What does a binder have to hold on to here? The surface it covers is a strand near the end of the target's chain, together with a cysteine-containing loop, the short helix after it, and the chain's first residues. Much of what it offers is exposed backbone and modest side chains. The target is the delta subunit of 2-oxoglutarate ferredoxin oxidoreductase, and the binder is a nanobody, a single antibody domain. Every structure and every verdict on binding below comes from computation; nothing has been tested at the bench.

The target's sequence: MKKVVFDTERCKGCKLCTTVCPKGIIKIADEINSHGYKPAEVIDQDACISCGQCAQMCPDVVISLYK

The nanobody we start from: QVQLVESGGGLVQAGDSLRLSCAASGRVLSTYDMAWFRQAPGKEREFVAAIHKSGAIRYYADSVRGRFTISKDNAKNTVNLRMNSLKSEDTAIYYCAALRRLDYDWDYVEKDVAYWGQGTQVTVSS

Computed backbone of the complex, before any changes:
């Protein structure tokens, strides 16, 4: 189960979340979404500690965390 | 004095949507992280969703993954819970709560709640 989920269709690929993840597990995808942006993606869900730093940084509020 | 008043509950059928609202007094939304809990008949009250006072960090129970959305409306001083694809298992009294704190190692039990609302009933029939 994913601990952190990005709404990839609303993500504009600003990269801010990649700079604050303490586990370094967020990258920008190679493929564009339906709005022409390369969204952020999580490359290792098991390493996520659910700290919420990515969500706090996201200006578009596209990140949800799960317990 | 902190006051939390829930509304929006009711009787609906499986697959329906509902939106719950929690009206908060004063500066509660800027002071506290907020959450929704629920209690089904014969069960312990359980965590549903939480939102950090900044409005950006949102946590959900796995049981509501992809179906429920928590949000804030600072202009109306409310916390909302949009509930989609309701199931009979979602039948419960839903409580708005102000949390002592919200962080990633918090286990979301009742001891972490500073203030409770009165609750609103949601009943999902099949």
């Amino acid at each position: 189960m994913k601990k952190v989920v990005f709404d990839t269709e609303r993500c504009k690929g600003c990269k801010l979340c990649t700079t604050v993840c303490p586990k370094g597990i967020i990258k920008i995808a190679d493929e564009i979404n339906s709005h022409g942006y390369k969204p952020a993606e999580v490359i290792d869900q098991d390493a996520c500690i659910s700290c919420g730093q990515c969500a706090q940084m996201c200006p578009d509020v596209v990140i949800s965390l799960y317990k | 004095q902190v006051q939390l008043v829930e509304s929006g509950g009711g009787l609906v059928q499986a697959g329906d949507s509902l939106r719950l609202s929690c009206a908060a007094s004063g500066r509660v939304l800027s002071t506290y992280d907020m959450a929704w809990f629920r209690q089904a008949p014969g069960k312990e009250r359980e965590f549903v969703a939480a939102i950090h006072k900044s409005g950006a960090i949102r946590y959900y129970a796995d049981s509501v993954r992809g179906r429920f959305t928590i949000s804030k409306d600072n202009a109306k001083n409310t916390v909302n819970l949009r509930m989609n694809s309701l199931k009979s298992e979602d039948t419960a009294i839903y409580y708005c709560a102000a949390l002592r704190r919200l962080d990633y190692d918090w286990d979301y039990v009742e001891k972490d709640v500073a203030y409770w609302g009165q609750g609103t009933q949601v009943t999902v029939s099949s």

Residues are numbered straight along each chain. How does the starting nanobody sit? Mostly through its second binding loop, CDR2. There, I57 rests on the target's G52, A55 and Q56. R58 hydrogen-bonds to the backbone of V61 and I63, to S64, and, backbone to backbone, to L65. Y59 hydrogen-bonds to the backbone of S50 and packs against S50 and L65. In the neighbouring framework, Y60 runs along the strand and R65 reaches M1, K2 and Y66. From CDR3, Y104 covers I49, S50 and C51, while Y108 lies against K67. This is the first running best, and each step changes a few residues of whichever design holds that place.

What happens if two neighbours in CDR2 change together, I to Y at position 57 and Y to D at position 59? The pair is predicted to diminish binding greatly, and the running best stays. I57 had been sitting on G52, A55 and Q56, and Y59 on S50 and L65. The model no longer places the changed loop reliably, so new contacts can't be read. Perhaps the loss of an aromatic ring at 59 matters, since aspartate is small and charged, but the two mutations aren't separated.

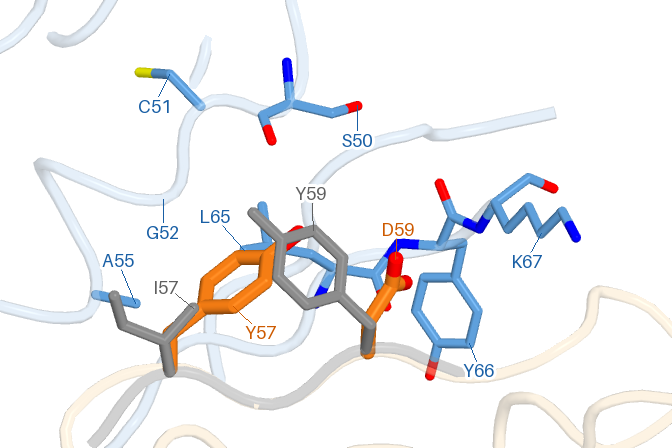
I to Y at position 57 and Y to D at position 59, laid onto the earlier pose, with the old side chains gray, the new ones orange, and target residues including S50, G52, A55 and L65 blue. The close-ups each come from a single predicted structure, whose polar contacts are dashed; only those that persist from model to model count as bonds in the text.

Now take A to W at position 56 and I to L at position 57, again in CDR2. What do they do? Binding is predicted to diminish greatly. A56 makes only slight contact with the target, near A55, Q56, V61 and I63, while I57 has the firmer hold. With both changed, the modelled placement is too uncertain to interpret. Tryptophan's bulk may be hard to fit at 56, though leucine could share the blame.

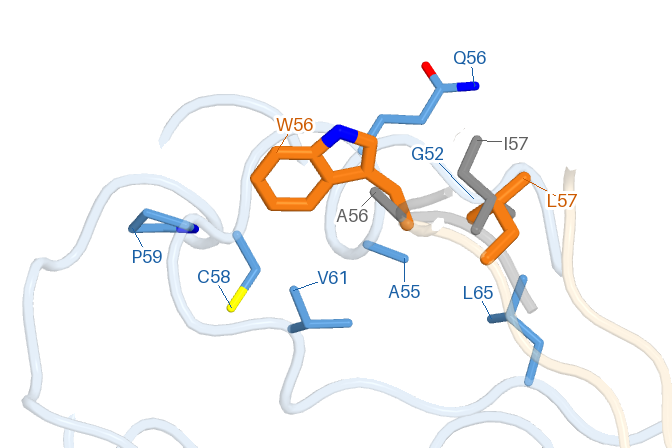
A to W at position 56 and I to L at position 57, near the target's G52, A55, Q56 and V61.

What of R to H at position 58, made along with Y to T at position 59? This step, too, is predicted to diminish binding, plainly rather than drastically. R58 supplies hydrogen bonds to the strand, and Y59 supplies both a hydrogen bond and packing. No dependable pose shows what replaces them. Histidine is shorter than arginine and threonine lacks an aromatic ring, so both swaps plausibly cost something.

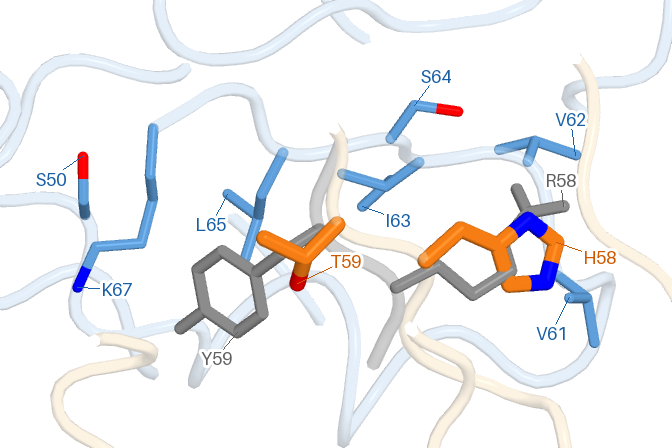
R to H at position 58 and Y to T at position 59, beside the target's S50, I63, S64 and L65.

Can three tyrosines change at once: Y to D at position 59, Y to R at position 104 and Y to F at position 108? Binding is predicted to diminish greatly. The old contacts were with S50 and L65 from position 59, with I49, S50 and C51 from 104, and with K67 from 108. The variant's own contacts are unresolved. The likeliest reading is that charged side chains suit the places of the first two tyrosines poorly, but the trio can't be divided.

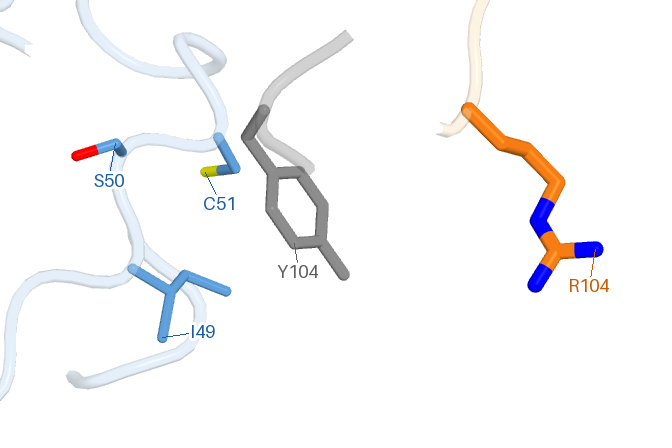
Y to R at position 104, laid onto the earlier pose, near the target's I49, S50 and C51.

Back at 56 and 57, consider A to K at position 56 and I to V at position 57, with V to A at position 109 in CDR3. Where does that lead? It is predicted to boost binding plainly, and this design becomes the running best. K56 now packs on the target's Q56, where alanine made only slight contact. V57 keeps A55 and Q56 but gives up G52, and position 109 has no steady contact before or after. Y60 also loses its backbone bond with K67. Lysine's longer side chain may explain the added contact, though the gain belongs to all three mutations together.

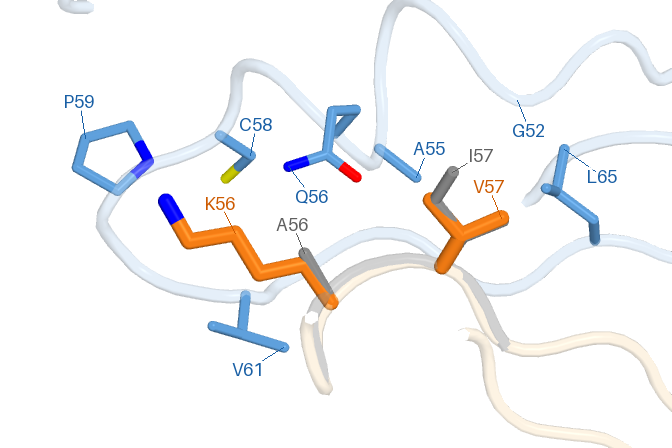
A to K at position 56 and I to V at position 57, near the target's G52, A55, Q56 and V61.

Suppose we then make K to A at position 56 and Y to D at position 108. Does the design hold? Binding is predicted to diminish greatly, so the running best keeps its lysine and its tyrosine. K56 was packing on Q56, and Y108 on K67; what follows isn't modelled clearly enough to describe. Both replacements are smaller, so lost packing is a fair suspicion, with neither singled out.

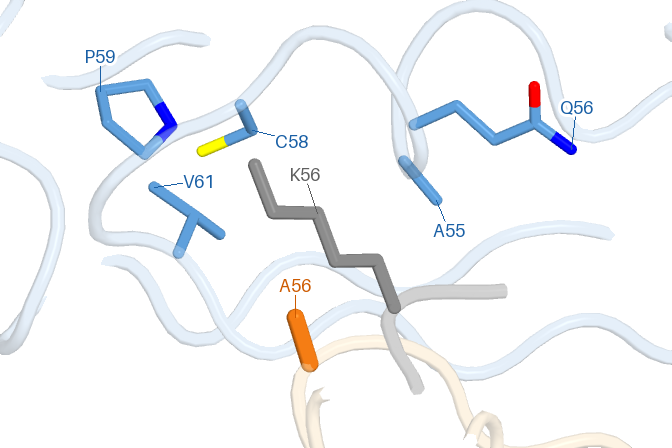
K to A at position 56, near the target's A55, Q56 and V61.

Does it matter if D becomes S at position 33, in CDR1, while V goes back to I at position 57? Hardly: predicted binding stays about the same, and the running best is kept. Position 33 touches nothing steadily in either form. I57 packs on G52 and Q56, where V57 had A55 and Q56, and the binder's G66 gains a backbone hydrogen bond to the target's Y66. Valine and isoleucine are both greasy and close in size, which fits so small a difference.

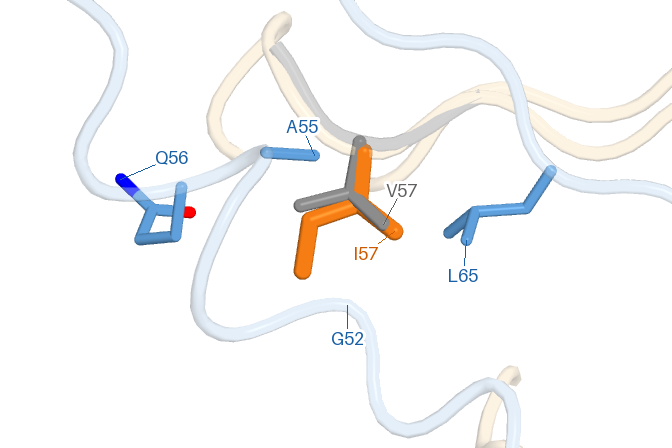
V to I at position 57, near the target's G52, A55, Q56 and L65.

How about S to T at position 54, Y to W at position 59 and Y to G at position 104? Together they are predicted to diminish binding greatly. In the running best, S54 hydrogen-bonds to Q56; Y59 bonds to the S50 backbone and packs on S50, L65 and K67; Y104 packs on C51, and its backbone bonds to K67. The altered interface can't be read with confidence. Tryptophan is aromatic but larger than tyrosine, so size may count at 59, yet any of the three could be at fault.

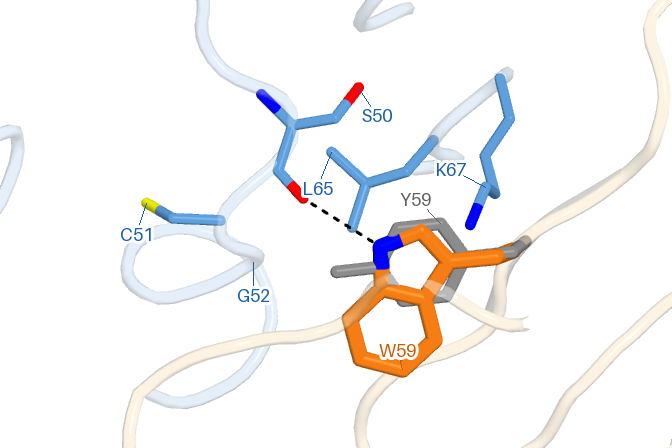
Y to W at position 59, near the target's S50, C51, L65 and K67.

Position 104 comes round again, now as Y to A, paired with V to T at position 28 in CDR1. What is the verdict? The pair is predicted to boost binding plainly, and it is carried forward as the new running best. Position 28 has no steady contact in either form. At 104 the packing on C51 goes, while the backbone hydrogen bond to K67 remains. That bond doesn't rely on a side chain, which may be why alanine is tolerated; the contacts don't show where the gain comes from.

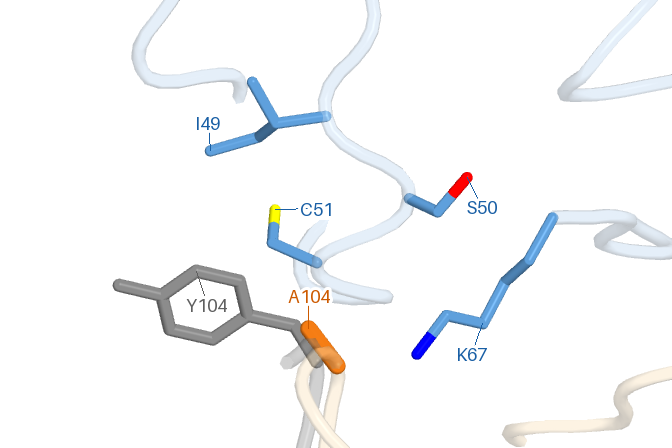
Y to A at position 104, near the target's I49, S50, C51 and K67.

What if K to A at position 56 is joined by D to S at position 33 and K to D at position 111? Binding is predicted to diminish greatly. Positions 33 and 111 have no steady contact before or after. At 56, packing on Q56 shrinks to faint touches around A55, Q56, V61 and I63. Alanine's short side chain is the visible suspect, although the charge reversal at 111 can't be excluded.

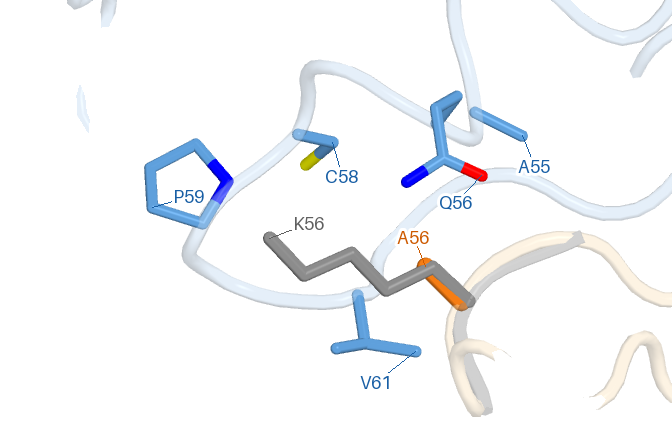
K to A at position 56, near the target's A55, Q56, C58 and V61.

Can position 58 take another aromatic residue, R to Y, while V becomes I at position 57? The step is predicted to diminish binding greatly. R58 had been hydrogen-bonding to the backbone of V61 and I63 and packing on V61, besides its backbone pairing with L65. No trustworthy pose shows what tyrosine does instead. Since V to I at 57 made little difference in its earlier pairing, suspicion falls on 58, where tyrosine lacks arginine's positive charge.

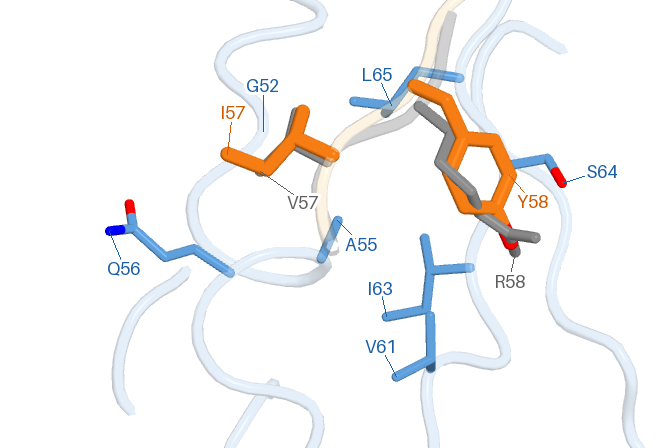
R to Y at position 58 and V to I at position 57, near the target's Q56, V61, I63 and S64.

And if G becomes L at position 55 and Y becomes G at position 108? Binding is predicted to diminish, plainly but not drastically. L55 touches V61 as lightly as G55 did. At 108 the packing on K67 disappears, because glycine has no side chain to offer, and a regained backbone bond between Y60 and K67 doesn't rescue the design. The lost ring is a likely cause, but not an isolated one.

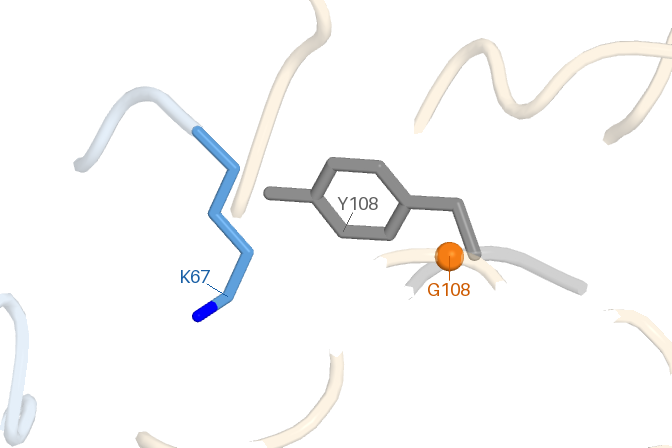
Y to G at position 108, near the target's K67.

Does the design care if tyrosine returns, A to Y at position 104, with V to I at position 57? Predicted binding is about level with the running best, which stays in place. Y104 packs on S50 and C51, but the backbone bond from 104 to K67 is gone; I57 again sits on G52 and Q56. One contact may simply be paying for the other. So the earlier gain can't safely be credited to alanine alone.

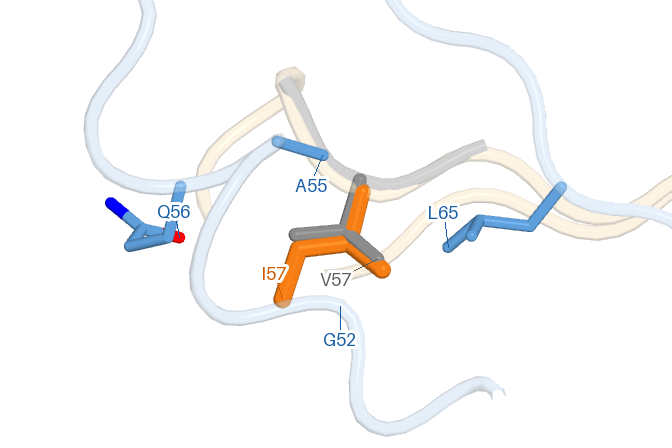
V to I at position 57, near the target's G52, A55, Q56 and L65.

What do V to L at position 57 and Y to R at position 59 bring? Here binding is predicted to diminish greatly, even though L57 reaches more of the target: G52, A55, Q56 and L65. R59 keeps the bond to the S50 backbone and the packing on L65, but loses S50 and K67 as packing partners. H52 gains contact with Q56, while A104, W106 and Y108 all let go of K67. Arginine has no aromatic ring, and its positive charge may sit badly near the lysine K67.

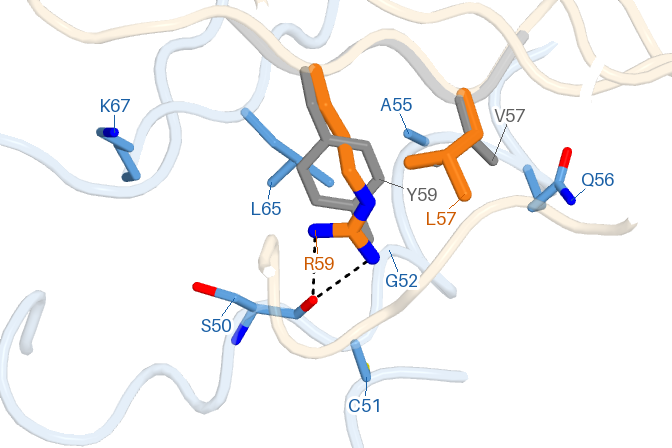
Y to R at position 59 and V to L at position 57, near the target's S50, A55, Q56, L65 and K67.

Now H to N at position 52, in CDR2, with K to E at position 111 in CDR3: what changes? Binding is predicted to receive a plain boost, and the pair gives a new running best. H52 had only brushed Q56; N52 hydrogen-bonds to it. Position 111 makes no steady contact either way. Asparagine and glutamine both carry polar amides, so the new bond is a sensible partial explanation, though the charge change at 111 came along too.

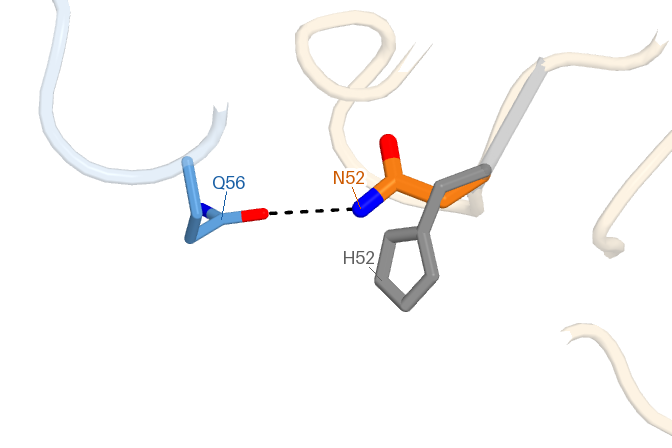
H to N at position 52, near the target's Q56.

Put K to A at position 56 beside V to I at position 57. What is the result? Binding is predicted to diminish greatly. A56 still packs on Q56, and I57 keeps G52 and Q56 but drops A55, so the listed contacts barely account for so large a fall. Yet V to I was twice nearly neutral in other pairings, which makes the loss of lysine the stronger suspect.

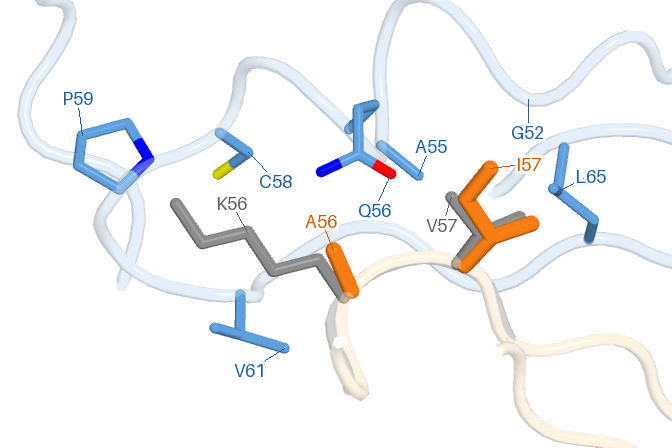
V to I at position 57 and K to A at position 56, near the target's G52, A55, Q56 and V61.

Would an acid serve at position 56, K to E, alongside D to K at position 105 and Y to S at position 108? A large loss of binding is predicted. K56 packs on Q56, Y108 on K67, and D105 only grazes K67; their replacements have no reliable modelled placement. Lysine at 105 puts a positive charge near another one, and serine lacks tyrosine's ring, so the cause stays shared.

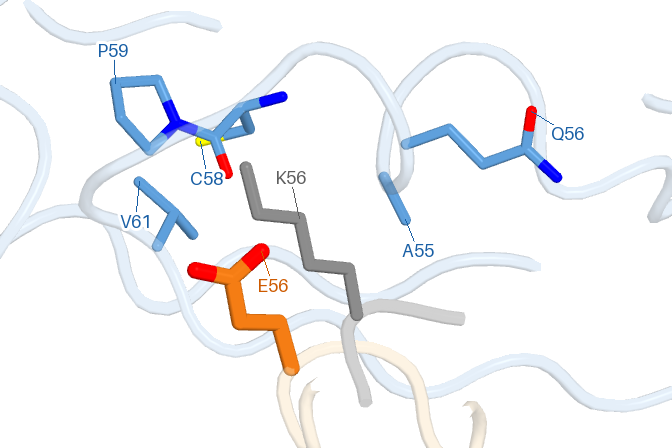
K to E at position 56, near the target's A55, Q56, C58 and V61.

Finally, what if R becomes Y at position 58 and A becomes N at position 104? Binding is predicted to diminish greatly, and the running best stands. R58 holds the V61 and I63 backbone and S64, and A104 packs on C51 with a backbone bond to K67. The new arrangement is unclear. Losing arginine's charge and hydrogen bonds is again a plausible cause, with asparagine's part unknown.

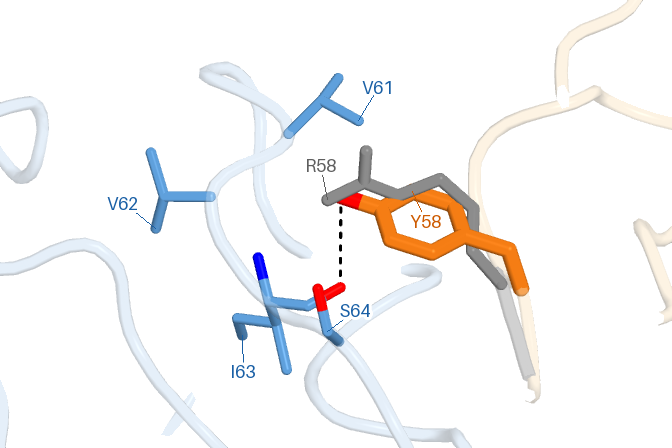
R to Y at position 58, near the target's V61, V62, I63 and S64.

So which design is the overall best? It is the one that gained N52 and E111, and it also carries T28, K56, V57, A104 and A109. Its predicted binding is far stronger than the starting design's.

The final nanobody: QVQLVESGGGLVQAGDSLRLSCAASGRTLSTYDMAWFRQAPGKEREFVAAINKSGKVRYYADSVRGRFTISKDNAKNTVNLRMNSLKSEDTAIYYCAALRRLDADWDYAEEDVAYWGQGTQVTVSS

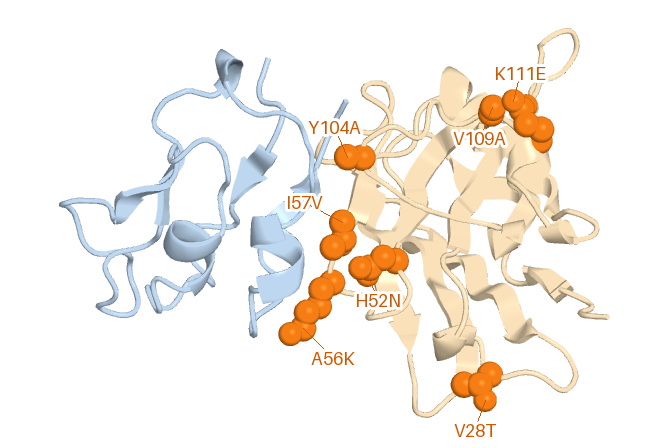
The whole final complex, with the target pale blue, the binder pale orange, and the side chains that differ from the start shown as orange spheres.

What, then, does this target want from a binder? The predictions favor a CDR2 that does most of the holding. At 58 they favor arginine, long, charged and able to hydrogen-bond to the V61–S64 stretch; histidine and tyrosine both appear only in weaker designs. At 59 they favor tyrosine: aspartate, threonine, tryptophan and arginine all fare worse, though always in company. At 56 lysine looks best supported, since every step that removes it costs a great deal. At 57 a compact, greasy valine or isoleucine serves about equally well, while leucine and tyrosine occur only in losing combinations.

Around these, small polar residues at 52 and 54 can hydrogen-bond to Q56, and an aromatic tyrosine at 108 appears worth keeping against K67. Position 104 is more forgiving: alanine and tyrosine both work, while arginine, glycine and asparagine appear only in designs that lose. What should be avoided? Above all, trading away R58 or K56; and, with less certainty, putting charge at 59 or stripping the ring from 108.